Nanobody design against a DUF3192 domain-containing protein

The target, a DUF3192 domain-containing protein from Segatella buccae: MSRFAREPVKLGMTKSEVVAKMGTPFRTDTYMEGEKHIDVLYYKENLRVGVTPYDVTTTLLFEDGILKSIKQDDKLLQENSVKVDIDKK

The starting nanobody, numbered sequentially like the target: EVQLVESGGGLVRAGGSLRLSCAASLRFDPNRVHIMGWFRQDPGKEREFVAAISWRSGLISYPDSVKGRFTISKDNARNAVYLQMNNLKPEDTAVYYCAVQPLLLDGAAVVRYWGQGTQVTVSS

In silico complex, binder last:
């Protein structure tokens, strides 16, 4: 079950509020775009859809500390990583 | 809120085919992951997973019991998913439910939305 589906993150939240809800992001990018301070927080989750594991990345873009964009992408979790762990048993 | 309307159920002989359709009342946000799919239920049992597709990526999942016989697909323009069921067996008899689970809800608790169900009956 995705953390973002259980503990909703919504536009307008501060970066502190999001980190308090979701914990430490996997990756953070910080830069200036004109006069705006941009932070991008990346969260990575494993999600099962039926029996198939998916890797879901949620990308959160903050302008001047305020959440302005939420984007999600999913891909098939690499089966070799899962298979190797199972085969070692 | 999302409303799901199922159609395409019915009575068919073993070995036959049916195509189920499920239309959603809302267009999904293309920047978010929504998992849409089908479950089925025998009386007195829990709902059993049948097929799922990610609206964002198009990635598909089936259990072994239907793999090779059932095909899920989506139609972005019609905001719908389909379940093509081939080589039907009597054990496929069940009420089939369409479901969608958005992975991010603004200000709301996580829910999975269900259709009303459509009966599929496979006779010997």
């Amino acid at each position: 079950m995705s953390r973002f589906a259980r503990e909703p993150v919504k536009l307008g939240m501060t970066k502190s509020e999001v980190v308090a809800k979701m914990g430490t992001p996997f990756r953070t990018d910080t830069y200036m775009e004109g006069e705006k301070h941009i932070d991008v927080l990346y969260y990575k989750e494993n999600l099962r859809v039926g029996v198939t594991p998916y890797d879901v990345t949620t990308t959160l873009l903050f302008e001047d500390g305020i959440l302005k964009s939420i984007k999600q992408d999913d891909k098939l979790l690499q089966e070799n990583s899962v298979k190797v762990d199972i085969d070692k048993k | 809120e999302v409303q799901l309307v199922e159609s395409g159920g019915g009575l068919v002989r073993a070995g036959g085919s049916l195509r189920l359709s499920c239309a959603a009342s809302l267009r999904f946000d293309p920047n978010r992951v929504h998992i849409m799919g089908w479950f089925r239920q025998d009386p007195g049992k829990e709902r059993e997973f049948v097929a799922a597709i990610s609206w964002r990526s198009g990635l598909i999942s089936y259990p072994d019991s239907v793999k090779g016989r059932f095909t899920i697909s989506k139609d972005n323009a019609r905001n719908a998913v389909y379940l093509q069921m081939n080589n039907l067996k009597p054990e496929d008899t069940a009420v089939y439910y369409c479901a969608v689970q958005p992975l991010l809800l603004d200000g709301a608790a996580v829910v999975r939305y269900w259709g009303q169900g459509t009966q599929v009956t496979v006779s010997s």

All structures here are models, and every effect on binding comes from a calculation on the interface rather than an experiment.

The first mutant, V33K+D106Q, has weaker predicted binding than the starting design. Binder V33, in CDR1, lies against target Q72, D73 and D74 and hydrogen-bonds to Q72 through its backbone, while D106 in CDR3 has no lasting contact. Lysine might seem to suit the aspartates, but the mutant cannot be placed reliably, and neither replacement can be singled out.

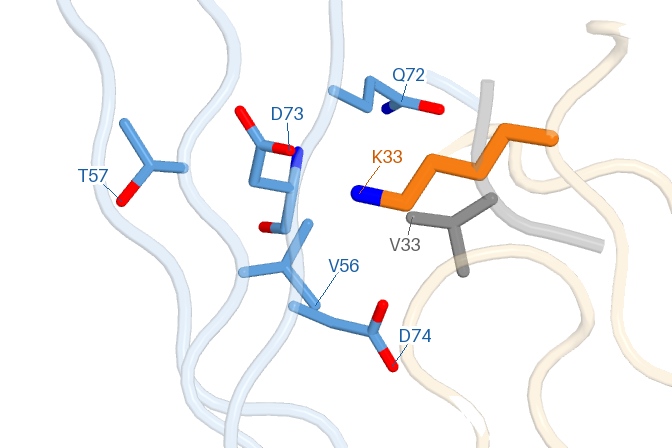
V33K laid onto the earlier pose near target Q72, D73 and D74, with the old side chain gray, the new one orange and target residues blue. These views use one predicted model apiece and draw its polar contacts as dashes; the text counts only contacts that most of the models share.

With N31Y, predicted binding is stronger, and this mutant becomes the running best. The CDR1 tyrosine keeps what asparagine had: contact with target K71 and a backbone-to-backbone hydrogen bond with Q72. No new partner appears, though a ring may cover the lysine's hydrocarbon stem better than a small amide.

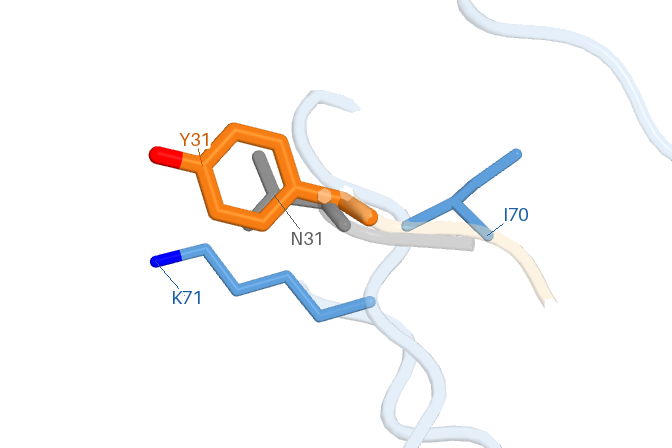
N31Y beside target I70 and K71.

L26W+M36V strengthens predicted binding, and both CDR1 replacements are carried forward. Leucine 26 had no consistent partner, whereas tryptophan rests against target R3 and F4, as suits a broad ring beside an arginine and another aromatic. Binder V2 and H34 also reach F4 as L104 leaves it, and S61 gains target V49. Position 36 has no stable contact either way, so tryptophan is the likelier contributor, though the pair does not separate them.

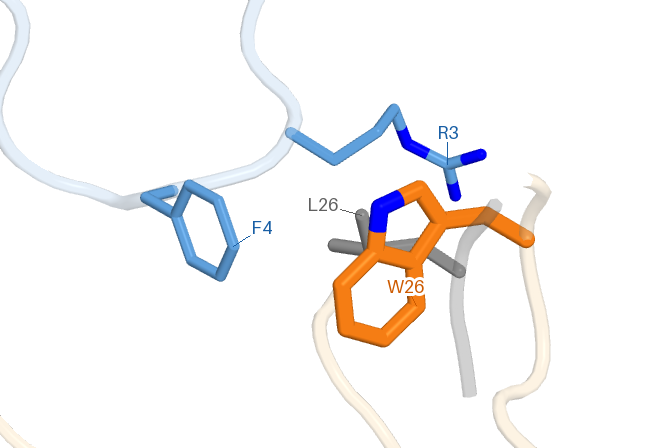
L26W with target R3 and F4.

Predicted binding is weaker for L104I. The CDR3 leucine leans on target R6, but isoleucine finds no regular partner. Binder V2 also loses target F4, I35 loses L47, and R32 loses its hydrogen bond to Q72. Branching closer to the backbone may unsettle the loop in this setting.

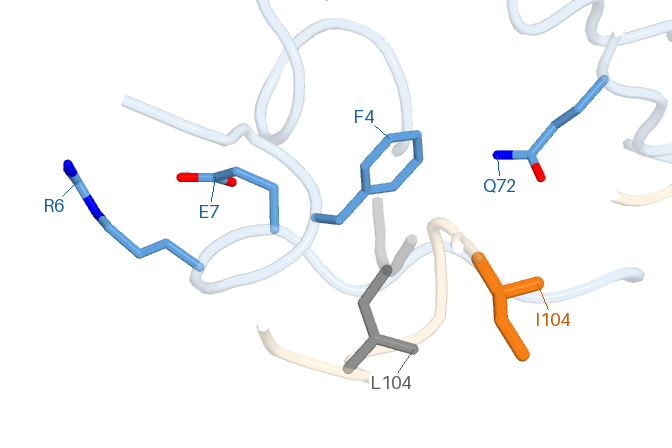
L104I among target F4, R6, E7 and Q72.

S57K+Y113F gives much weaker predicted binding. Binder S57, in CDR2, touches and hydrogen-bonds to target D74, while Y113 in CDR3 lies on F4 and hydrogen-bonds to the backbone of A5. The mutant gives up a hydroxyl at both sites and has no dependable pose, so either loss could matter.

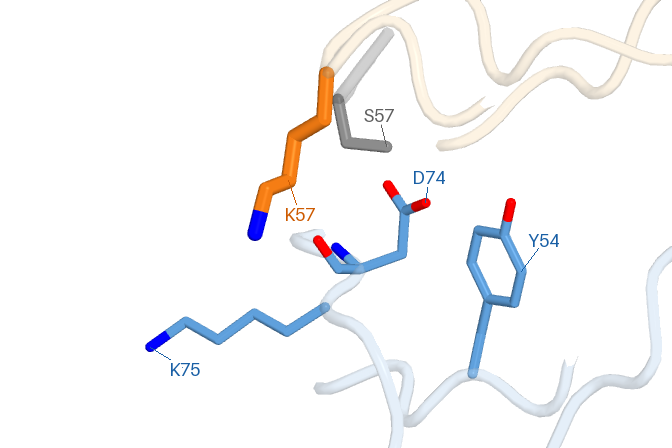
S57K laid onto the earlier pose near target Y54, D74 and K75.

For L104I+G107R, predicted binding is much stronger, making this the running best. Glycine 107 only grazed target R6, whereas arginine hydrogen-bonds to the backbone of K21, in a helix. Binder I104 now rests on target E7 instead of R6, and neighboring L105 gains a backbone hydrogen bond to E7. Since L104I alone was unfavorable on the same background, the arginine makes the difference, perhaps by tethering CDR3. Whether it needs the isoleucine is untested.

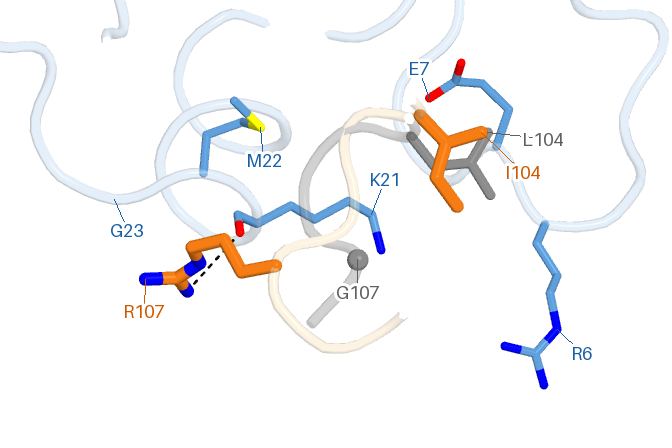
L104I+G107R with target R6, E7, K21, M22 and G23.

R56S+Q101L leaves predicted binding much weaker. In CDR2, R56 lies along target D73, forms a salt bridge with it and hydrogen-bonds to the backbone of Q72; Q101 in CDR3 merely brushes L47. No trustworthy pose emerges. Serine has neither the reach nor the charge of arginine, making it the more obvious suspect, although leucine may contribute.

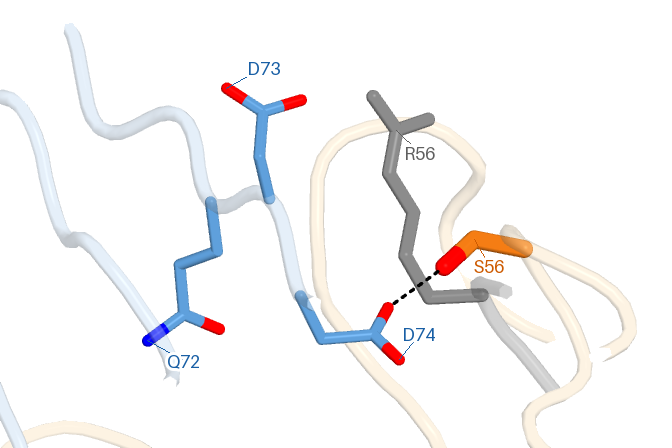
R56S near target Q72, D73 and D74.

Predicted binding is also much weaker with I104A+L105W. Binder L105 sits against target V9, M22, T58 and I70, a largely nonpolar patch, with its backbone bonded to E7. Tryptophan only skims P8, V9 and E45, while alanine 104 trades the contact with E7 for glancing ones with A5 and E45. Binder R32 loses its hydrogen bond to target Q72 too. The patch may be too tight for tryptophan, but shortening position 104 could also loosen the loop.

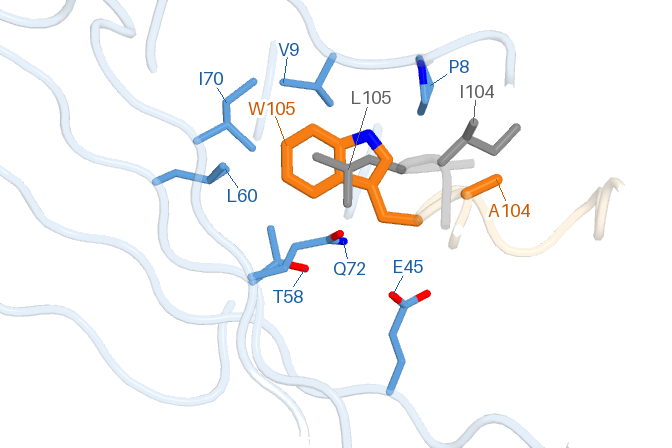
I104A+L105W with target P8, V9, E45, T58 and I70.

Y31F+I35P weakens predicted binding greatly and yields no reliable placement. Phenylalanine could in principle keep the contacts of binder Y31 with target K71 and Q72. I35, however, covers the hydrophobic target residues L47, V49 and Y54, and proline shortens that side chain while constraining the CDR1 backbone. It is the likelier cause, though it is not tested alone.

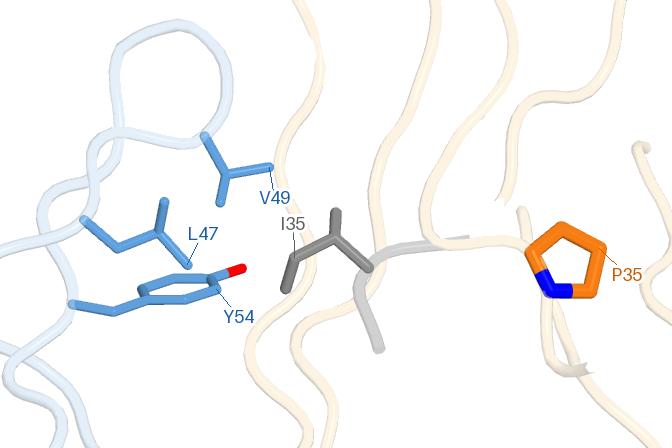
I35P laid onto the earlier pose beside target L47, V49 and Y54.

With S54D+Y113R, predicted binding is much weaker. Binder S54, in CDR2, hydrogen-bonds to target D74, so aspartate would bring two negative charges together. Arginine at 113 removes the ring that lies on target F4. Both are plausible liabilities, and the model offers no clear pose to distinguish them.

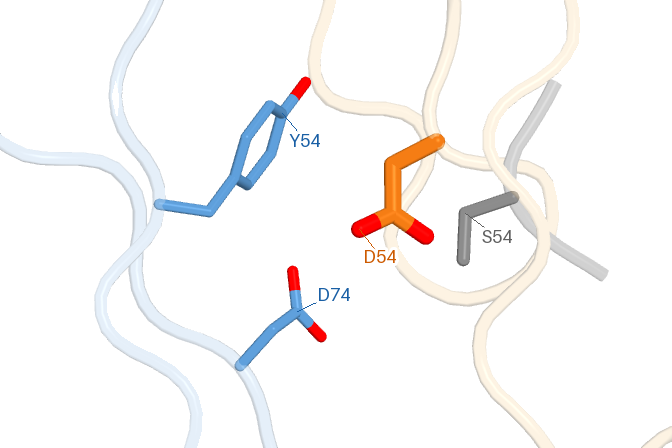
S54D near target Y54 and D74.

The single replacement R32Y makes predicted binding much weaker. This CDR1 arginine links two parts of the target, forming a salt bridge with E7 while lying against I70 and Q72 and hydrogen-bonding to the latter. Tyrosine cannot supply the charge, and its rigid ring may fit poorly, although the mutant's pose is too uncertain to show this.

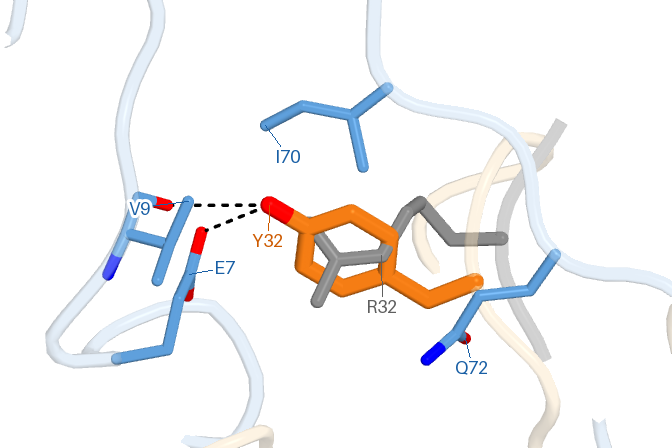
R32Y among target E7, V9, I70 and Q72.

P102Q+R107G has much weaker predicted binding. Proline 102, in CDR3, rests on target F4, whereas glutamine makes only marginal contact with F4, E7 and L47. Glycine 107 loses the hydrogen bond to the target K21 backbone and just skirts K21 and M22. The nanobody shifts, with H34 leaving target F4 and S57 no longer lying against D74. This fits the earlier benefit of arginine, though losing proline probably matters too.

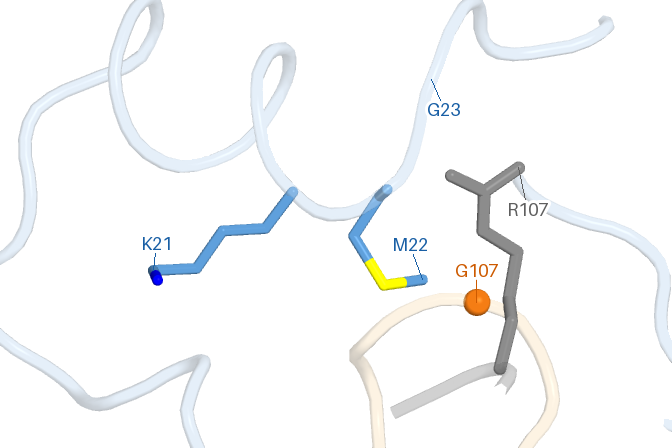
R107G beside target K21, M22 and G23.

Predicted binding is much weaker for W26I. Isoleucine fails to hold the tryptophan's contacts with target R3 and F4, much as the original leucine had no partner. Binder V33 gains target V56 and D73, but S61 stops resting on V49 and L103 on E45. Hydrophobicity alone seems insufficient here; the size and flat face of tryptophan probably count.

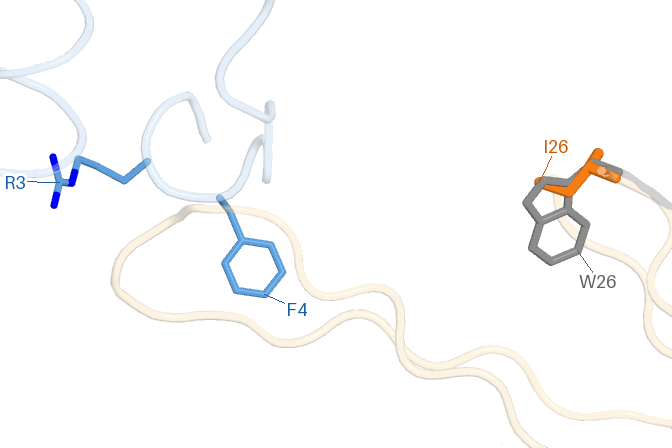
W26I with target R3 and F4.

D106L+Y113F brings much weaker predicted binding and no convincing pose. Binder D106 now lies against target P8, and Y113 against F4. Leucine and phenylalanine could seemingly keep such contacts, so these do not explain the result. Y113F has appeared in another unfavorable pair, but never alone.

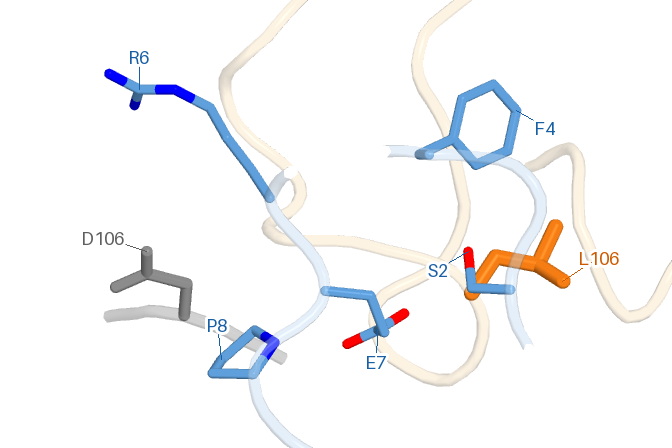
D106L laid onto the earlier pose near target R6, E7 and P8.

For R56Y+I60H, predicted binding is again much weaker. Binder I60, in CDR2, has only slight contact with target T52 and Y54, while replacing R56 removes the charge that pairs with D73. The mutant cannot be positioned with confidence. Neither serine nor tyrosine at 56 has fared well, suggesting that the salt bridge matters, though each came with a second replacement.

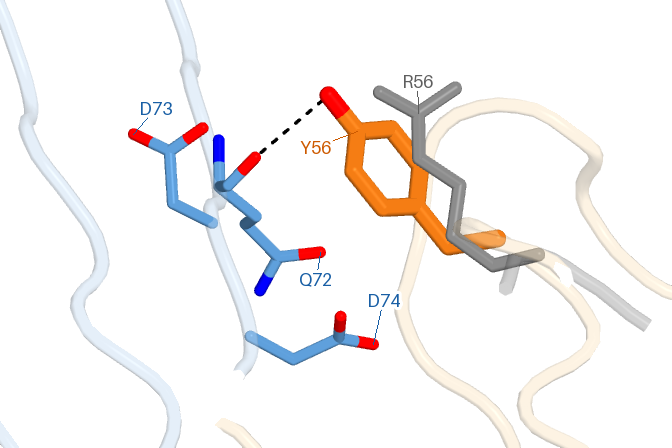
R56Y near target Q72, D73 and D74.

R32I+I104T weakens predicted binding by a wide margin. Isoleucine 32 still lies against target I70 and Q72 but lacks the salt bridge to E7 and the hydrogen bond to Q72. Threonine 104 contacts target P8 instead of E7, and binder H34 and P102 both leave F4. Taken with R32Y, this suggests that position 32 needs arginine's polar head as well as its stem, although threonine may share the cost.

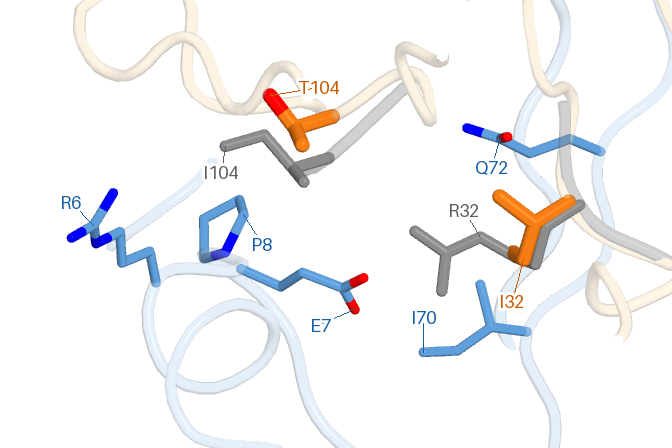
R32I+I104T with target E7, P8, I70 and Q72.

With P102N alone, predicted binding is much weaker. Asparagine keeps no stable contact where proline met target F4. Despite some gains by binder V2 and V33, H34 loses target F4, S57 stops lying against D74, and S61 loses its hydrogen bond to the V49 backbone. As the glutamine mutant also suggested, proline probably both offers a nonpolar surface and holds CDR3 in shape.

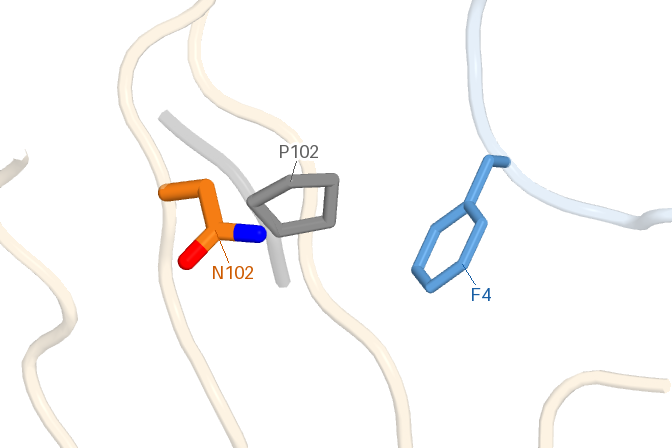
P102N beside target F4.

S54K gives much weaker predicted binding, with no well-defined pose. Binder S54 hydrogen-bonds to target D74, and lysine does not substitute despite its complementary charge. Considered alongside the aspartate mutant, this suggests that the site suits a small, neutral hydrogen-bond donor.

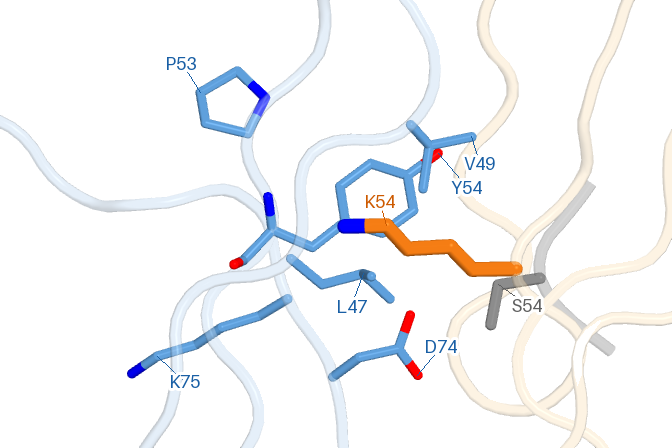
S54K laid onto the earlier pose near target Y54, D74 and K75.

The best design overall carries L26W+N31Y+M36V+L104I+G107R. Its predicted binding is much stronger than that of the starting nanobody, and its modelled interface is moderately confident.

Its sequence: EVQLVESGGGLVRAGGSLRLSCAASWRFDPYRVHIVGWFRQDPGKEREFVAAISWRSGLISYPDSVKGRFTISKDNARNAVYLQMNNLKPEDTAVYYCAVQPLILDRAAVVRYWGQGTQVTVSS

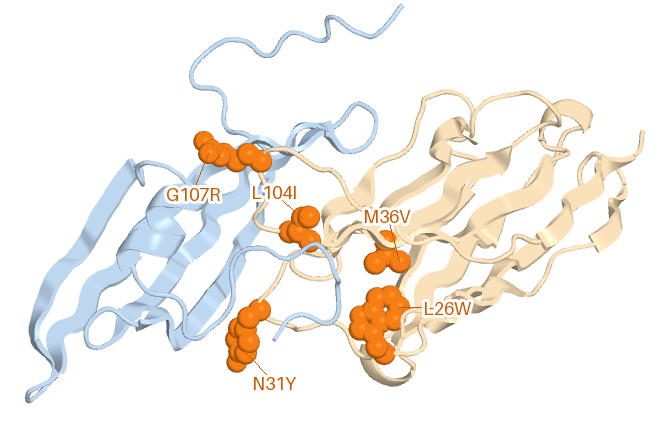
The whole final complex, with the target pale blue, the binder pale orange and side chains that differ from the start as orange spheres.

The predictions favor a binder that grips both the target's N-terminal loop and the strand running from I70 to L76. Around target R3 and F4, they favor rings: tryptophan at binder position 26 and proline at 102, accompanied by H34 and Y113. Along the strand, they favor tyrosine at 31 against target K71, arginine at 32 linking Q72 to E7, and probably arginine at 56 for D73. Target D74 appears best served by the small serines at 54 and 57.

Aliphatic side chains at binder 35 and 105 cover the nonpolar patches around target L47 and V49 and around V9, M22 and I70. Arginine at 107 reaches the target K21 backbone, and isoleucine at 104 is favored only in its company. The predictions argue against shrinking W26, replacing P102 with a polar amide, removing the interface arginines, or adding lysine simply because a target aspartate is near. Proline at 35 and tryptophan at 105 also look unfavorable, though that evidence comes only from paired replacements.